# Designing a minibinder against a Neoheterodontei galectin

The starting design is a 66-residue minibinder with two helices, set against a galectin from Neoheterodontei. All structures and binding effects here are computed rather than measured, and may be mistaken.

Target: MGTHRQRLYHSSTVLTHPTPTTMVKVIESPEVPFVHFMDTDWIQRIYIKGKAPAGGSRFTVYLQRGSESEPDEVAFVFDARFNFGECHKKIVTNHKREGNWGSEEDGDCPFPFEEEQDFKIKIVVEDDSFKVYVNGEKLLEYEQKLSMKTINCIRIENDVVLDQVKLK

Starting design: PRYREMSPAARAAVRLRYRLLRMYRANKRQGGSPAIQRALLRMILYLRRRNPDDFDFDWDDDLLEQ

Predicted complex (target, then binder):
């Protein structure tokens, strides 16, 4: 009856533990490309644990409307480029409005990722910005030129293996 | 302020924080000198206490639990 009260250190099989003021969704070991619809009315934090394989070019996180690979609305893209086009170990951010990409921002931070090493990314959704932390260190922030409330999907793709995605 | 809007000295300080964390994680992963690991950890914790808004303390990260 009360067998799982304590010391269930690995009770990861329980995906959510909603409370009156806090909701949590946990997806363990998802496949890539990862495509997940989310209710942005309550989400304030997005947590991503993963690893970039050796020899990869980049990996990308999109906060977008709909699940399409070519959406018309992207509130935030976070592109970690190890070696892609002219970028070498650069973080590139942008948004997309009505099918039109904004101006890319690159080099607004040191590059925090290492090949074959576990990482933790936290995206904090604030009223007018996205703040990104990697491995506990603040990395960058991006102004919400398109509100988080206009999107309903997170997509993660390219050269990355995911251990966990948590929405809180 | 944003990284690109920082002075050269402020950007260098940010890069130092990243370098220290990278060194600590590499040393711990490789089973490096305990004295070096303790020194790196002390420097990281010192910088985090002085700049709490620059760090994430609410994620279960046991990297610094040593």
């Amino acid at each position: 009856m009360g067998t799982h009260r304590q010391r269930l250190y690995h009770s990861s099989t329980v995906l959510t533990h909603p409370t009156p003021t806090t909701m949590v969704k946990v997806i363990e070991s998802p496949e890539v490309p990862f495509v997940h619809f989310m209710d942005t009315d309550w989400i304030q934090r997005i947590y991503i644990k993963g690893k970039a394989p050796a020899g990869g070019s980049r990996f990308t996180v999109y906060l977008q409307r709909g699940s399409e690979s070519e959406p018309d609305e992207v509130a935030f893209v976070f592109d970690a480029r190890f070696n892609f086009g002219e970028c070498h170990k650069k973080i590139v951010t942008n948004h997309k409005r009505e099918g039109n990409w904004g101006s890319e921002e690159d080099g607004d931070c040191p590059f925090p990722f290492e090949e074959e090493q576990d990482f933790k990314i936290k995206i904090v959704v604030e009223d007018d910005s996205f703040k990104v932390y990697v491995n506990g260190e603040k990395l960058l922030e991006y102004e919400q030129k398109l509100s988080m409330k206009t999107i309903n999907c997170i997509r993660i793709e390219n050269d990355v293996v995911l251990d966990q995605v948590k929405l809180k | 302020p944003r990284y690109r809007e920082m002075s050269p000295a402020a950007r260098a300080a940010v890069r130092l924080r990243y370098r220290l964390l990278r060194m600590y994680r590499a040393n711990k992963r490789q089973g490096g000198s305990p004295a070096i690991q303790r020194a790196l950890l002390r420097m990281i914790l010192y910088l985090r206490r002085r700049n709490p808004d620059d760090f994430d303390f609410d994620w279960d990260d046991d990297l610094l639990e040593q």

The binder's N-terminal R2, Y3 and R4 lie along the target loop from E105 to P110. On the first helix, Y18 rests against target P110, P112 and L139, while R17 joins the second helix's R48 in pairing with target E137. The binder's acidic tail hydrogen-bonds to the backbone of target G136 and K138, then runs past K122 and K120. Each step mutates the parent sequence, meaning the best design so far.

1. R17K, Y18H and D58S make predicted binding much weaker. In the parent, R17 pairs with target E137, Y18 covers P110, P112 and L139, and D58 pairs with K122. The variant cannot be placed reliably, so its contacts are unknown, as is the mutation most responsible.

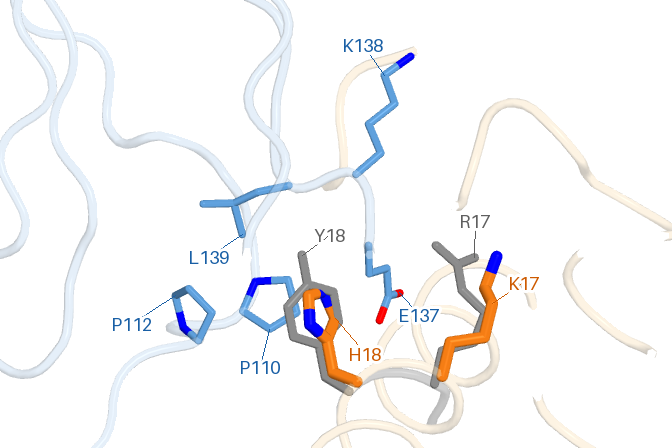
Y18H and R17K near target P110, P112, E137 and L139, with old side chains gray, new ones orange and target residues blue. The close-ups each come from a single predicted structure, whose polar contacts are dashed; the text goes by what most predictions agree on, which may be fewer bonds.

2. Y18I, F55V and D58S are also strongly disfavored by the calculation, again without a trustworthy complex. Smaller branched side chains replace the rings facing the target's prolines and E137, and the charge facing K122 goes. Lost surface coverage is one plausible cause.

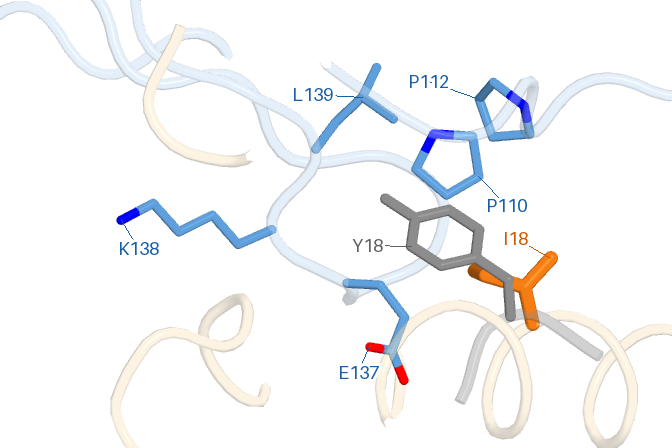
Y18I near target P110, P112 and L139, with the variant laid onto the earlier pose.

3. Y18F, R25A and D54Q give a better predicted binder, which becomes the parent. F18 gives up the hydroxyl's bond to the backbone of target K138, but keeps the hydrophobic contacts and also lies against E137 and K138. A25 loses arginine's bond to target D118, while Q54 preserves the backbone pairing with K138. The ring at position 18 may matter more than its hydroxyl, though the credit is shared.

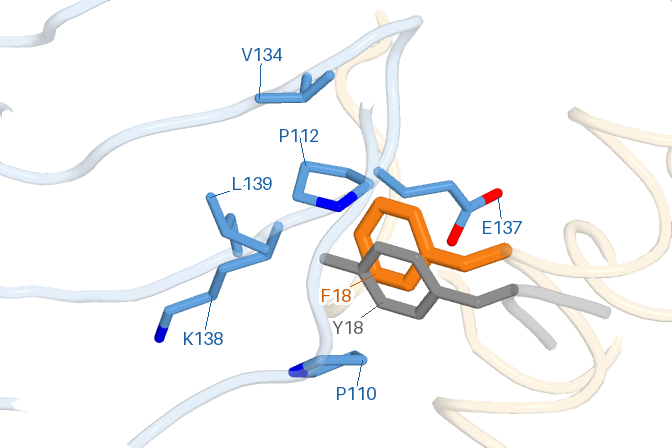
Y18F among target P110, P112, E137, K138 and L139.

4. Predicted binding strengthens with A26R, F55Y and D56S, and all are carried forward. Where alanine only grazed target Q117, R26 reaches a salt bridge with E114. The new hydroxyl of Y55 bonds to target E137. S56 trades aspartate's salt bridge to target K122 for a hydrogen bond and keeps the backbone link to G136. Any of these could contribute.

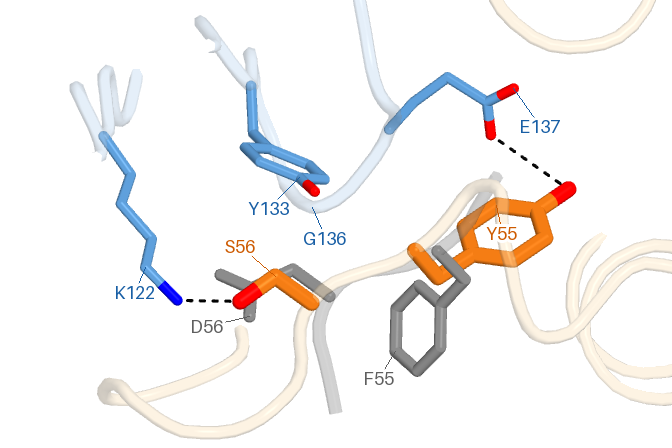
D56S and F55Y beside target K122, Y133, G136 and E137.

5. R15L, R26A and D62Q produce a far poorer predicted binder. L15 still touches target P110, as the arginine did, but A26 loses the salt bridge to E114 and Q62 the one to K120. Binder R22 picks up E114, apparently without making up the loss.

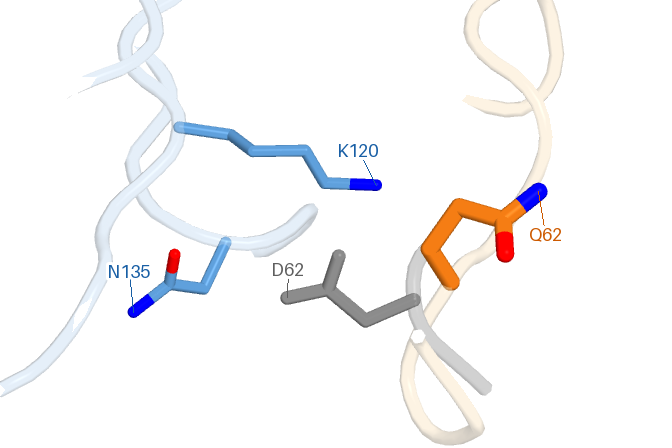
D62Q near target K120 and N135.

6. The calculation strongly disfavors R2Y, Y3D and A25I. Y2 abandons arginine's partners, target E105 and D108, for S129, E141 and E143. D3 loses tyrosine's hold on the stretch from D108 to P110. Since I25 meets target Q117 just as alanine did, the displaced N-terminus is the likelier problem.

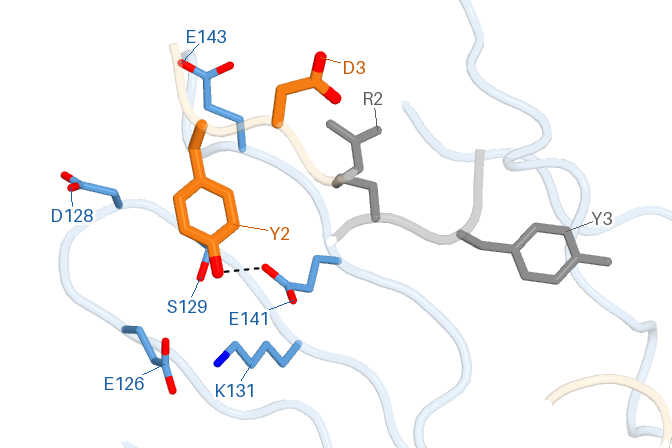
R2Y and Y3D near target S129, E141 and E143, with the old binder laid onto the new pose.

7. With R22D, R29L and E65K, predicted binding is weaker. R22 donated a hydrogen bond to the backbone of target F111. D22 bonds to Q117 instead, but brings its negative charge near E114, where repulsion is likely. L29 loses arginine's bond to target Q117, and position 65 goes from brushing K120 to no lasting contact.

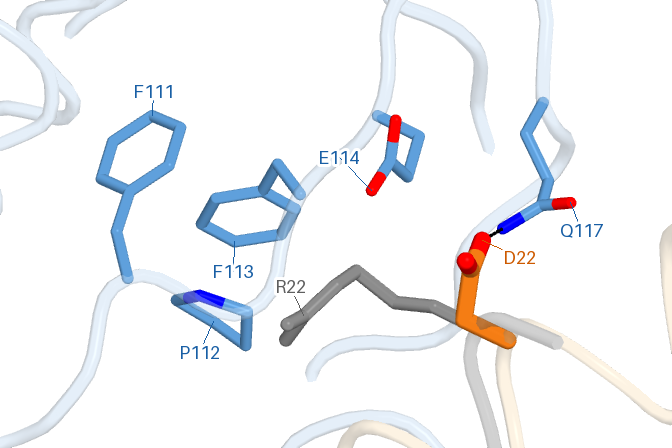
R22D beside target F111, E114 and Q117.

8. R2G alone is disfavored by the calculation. Glycine cannot make arginine's salt bridges to target E105 and D108, and binder R4 lets go of E105 too. This single mutation suggests that R2 helps secure the N-terminus on the acidic loop.

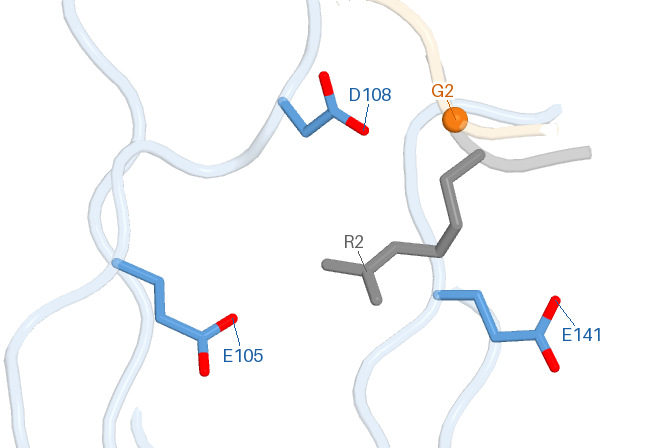
R2G near target E105 and D108.

9. Q54D restores the starting residue and weakens predicted binding, so glutamine is preferred here in its own right. Both residues make the same backbone bond with target K138, which leaves the difference unexplained by contacts. A negative charge may be unwelcome near target E137.

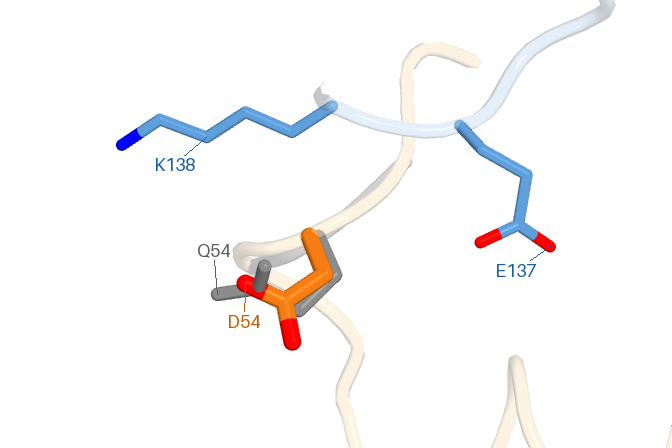
Q54D next to target E137 and K138.

10. R4E makes a poorer predicted binder. R4 paired with target E105 and lay against D108. E4 finds a hydrogen bond to the backbone of target D106 but sits near that residue's negative charge, and binder R2 loses its bridge to D108. Charge reversal seems a poor fit for this acidic loop.

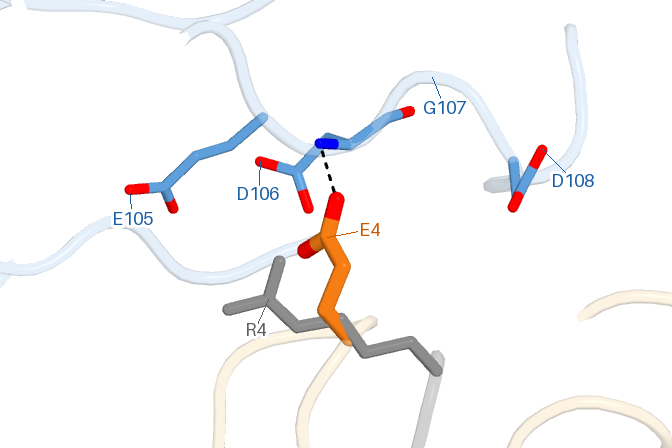
R4E beside target E105, D106 and D108.

11. W59L is favored by the calculation and joins the parent sequence. The tryptophan only skimmed target K49, K120 and K166, and leucine just brushes K120. The gain may be indirect: with less bulk in the tail, binder D61 settles against target Y47 and binder D62 against G136.

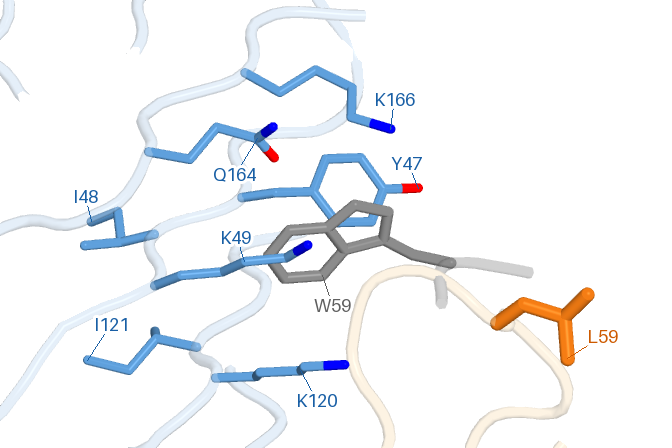
W59L near target Y47, K49, K120 and K166.

12. R19E leaves predicted binding about the same and is not kept. Neither side chain at this first-helix position holds onto the target, which probably explains why the charge reversal is tolerated.

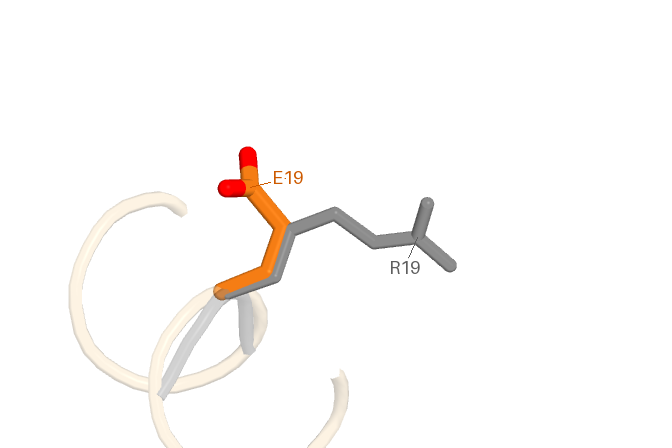
R19E, with no target residue close enough to be drawn.

13. Predicted binding is much weaker with Y3T, R26N and D60N. T3 loses the ring's contact with target D108, C109 and P110, and the neutral asparagines give up salt bridges to E114 and K166. The binder also moves on the target, with its R2 releasing E105 and D108.

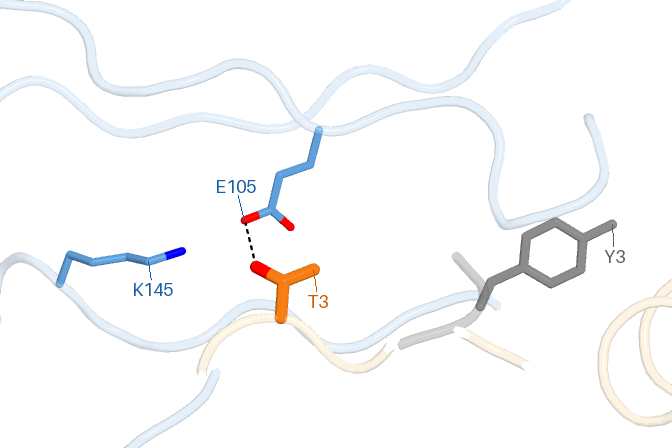
Y3T near target E105 and K145, with the old binder laid onto the new pose.

14. R48M, D62Q and L63S are disfavored by the calculation. Methionine cannot replace arginine's salt bridge to target E137 or its bond to the N135 backbone. Q62 and S63 lose the tail's contacts around target K120, N135 and G136, and the binder changes position.

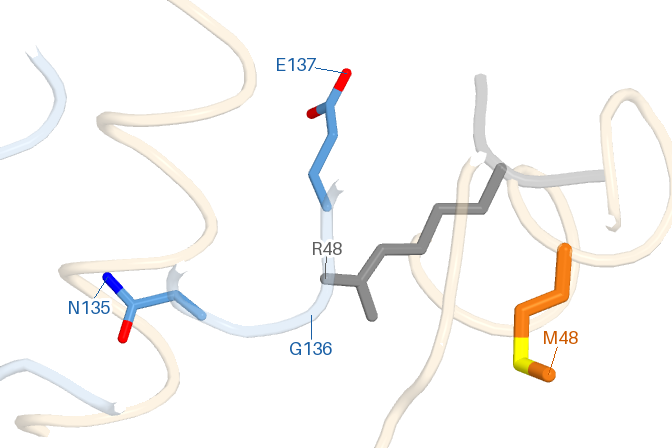
R48M near target N135, G136 and E137.

15. L21T, R29A and S56D yield a poorer predicted binder. T21 touches target E137 as leucine did, but A29 loses arginine's links to E114 and Q117. D56 forms salt bridges with target R45 and K122 while giving up serine's backbone bond to G136. The new charge pairs apparently do not cover these losses.

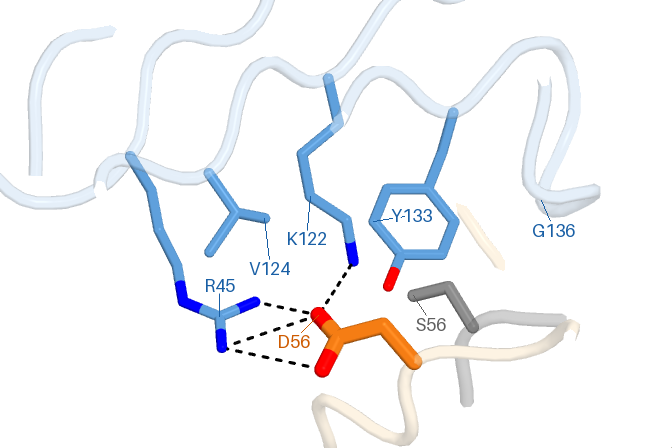
S56D among target R45, K122, Y133 and G136.

16. L21R, R26E and L59P weaken predicted binding considerably. R21 turns leucine's contact with target E137 into a salt bridge, but E26 forfeits the bridge to E114, a target residue it would be expected to repel. P59 loses a faint contact with target K120 and may also constrain the tail.

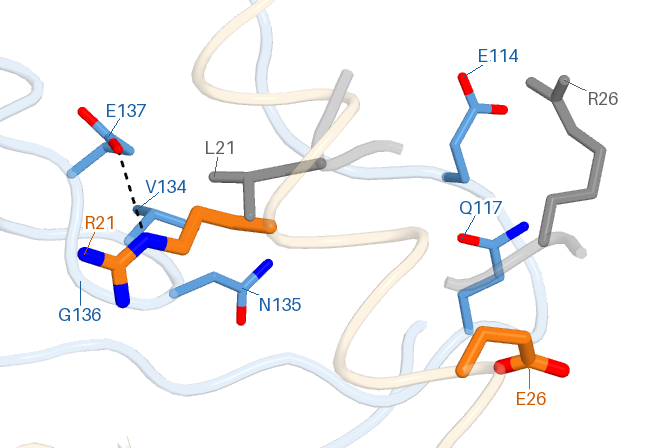
L21R and R26E near target E114, Q117, N135 and E137.

17. R2Y, R4D and S56G give a much poorer predicted binder. Y2 leaves target E105 and D108 for the strand from K138 to E141, and D4 loses arginine's contact with D108. G56 no longer bonds to target K122 or G136. Both ends of the binder thus lose their previous footing.

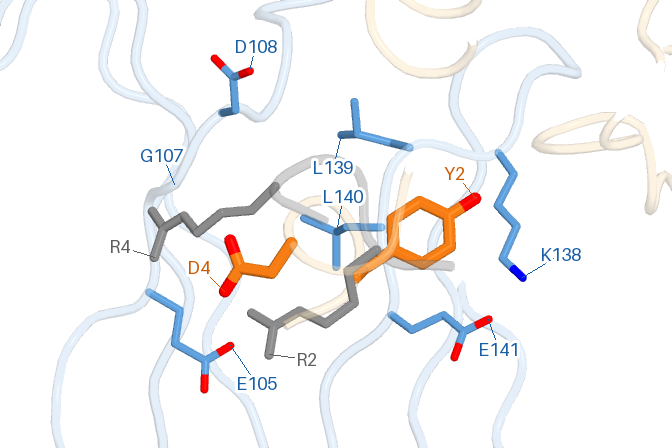
R2Y and R4D near target E105, D108 and K138 through E141.

18. Y3F, R17S and D53P are heavily disfavored by the calculation, which finds no dependable placement. F3 retains the ring that lay by target P110, and D53 had little contact with K138. Removing R17's salt bridge to target E137 is a natural suspect, although proline could also distort the binder's loop.

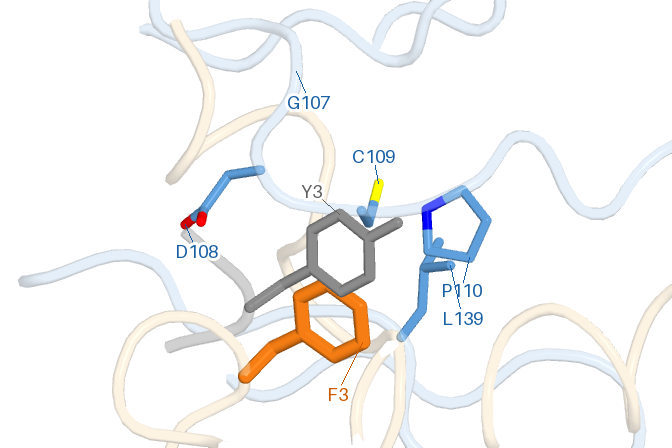
Y3F near target D108, C109 and P110, with the variant laid onto the earlier pose.

19. R17H, F18E and Q54R leave predicted binding far weaker, with the binder's placement uncertain. H17 is shorter than the arginine that paired with target E137, and usually uncharged. E18 replaces the ring covering target P110, P112 and L139 with a charge, probably a poor match there. Whether R54 could keep the backbone bond to target K138 is unknown.

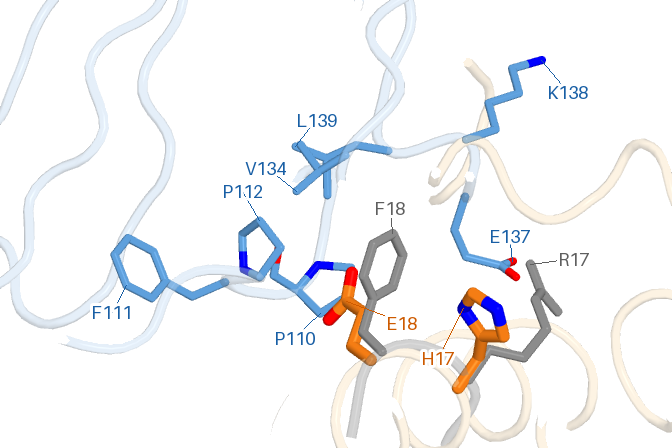
F18E and R17H near target P110, P112, E137 and L139, with the variant laid onto the earlier pose.

The best design comes from step 11 and is a far better predicted binder than the start, with a confidently modelled interface. It carries Y18F, R25A, A26R, D54Q, F55Y, D56S and W59L.

Final design: PRYREMSPAARAAVRLRFRLLRMYARNKRQGGSPAIQRALLRMILYLRRRNPDQYSFDLDDDLLEQ

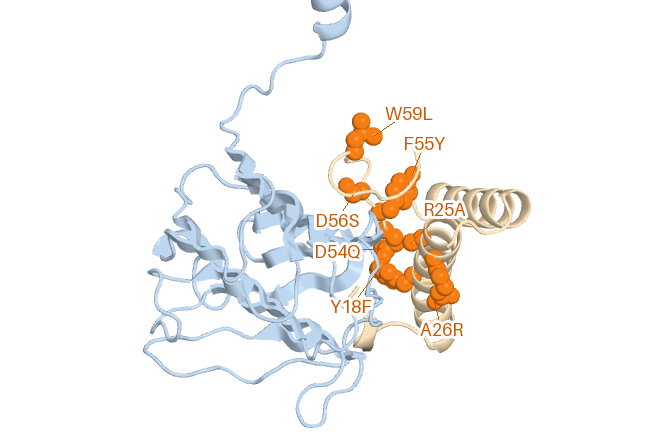
The final complex, with the target pale blue, the binder pale orange and side chains that differ from the start as orange spheres.

For this target, the predictions favor a hydrophobic center flanked by matched charges. Binder F18 covers target P110, P112 and L139, with Y3 alongside on P110. Arginines face the target's acidic residues: R2 and R4 at the E105 to D108 loop, R17 and R48 at E137, and R26 and R29 at E114. In the binder's tail, the favored pattern is neutral Q54 and small, polar S56 pairing with the backbone of target K138 and G136, then leucine rather than tryptophan at position 59. Binder D58, D60 and D61 supply negative charge for target K122 and K166.

The predictions argue against removing the rings at binder positions 3 and 18, replacing R17, or putting acidic side chains at 4, 22, 26 or 54. The preferences at positions 2, 4, 54 and 59 are the clearest, since they rest on single mutations. The others are inferred from mutations made together.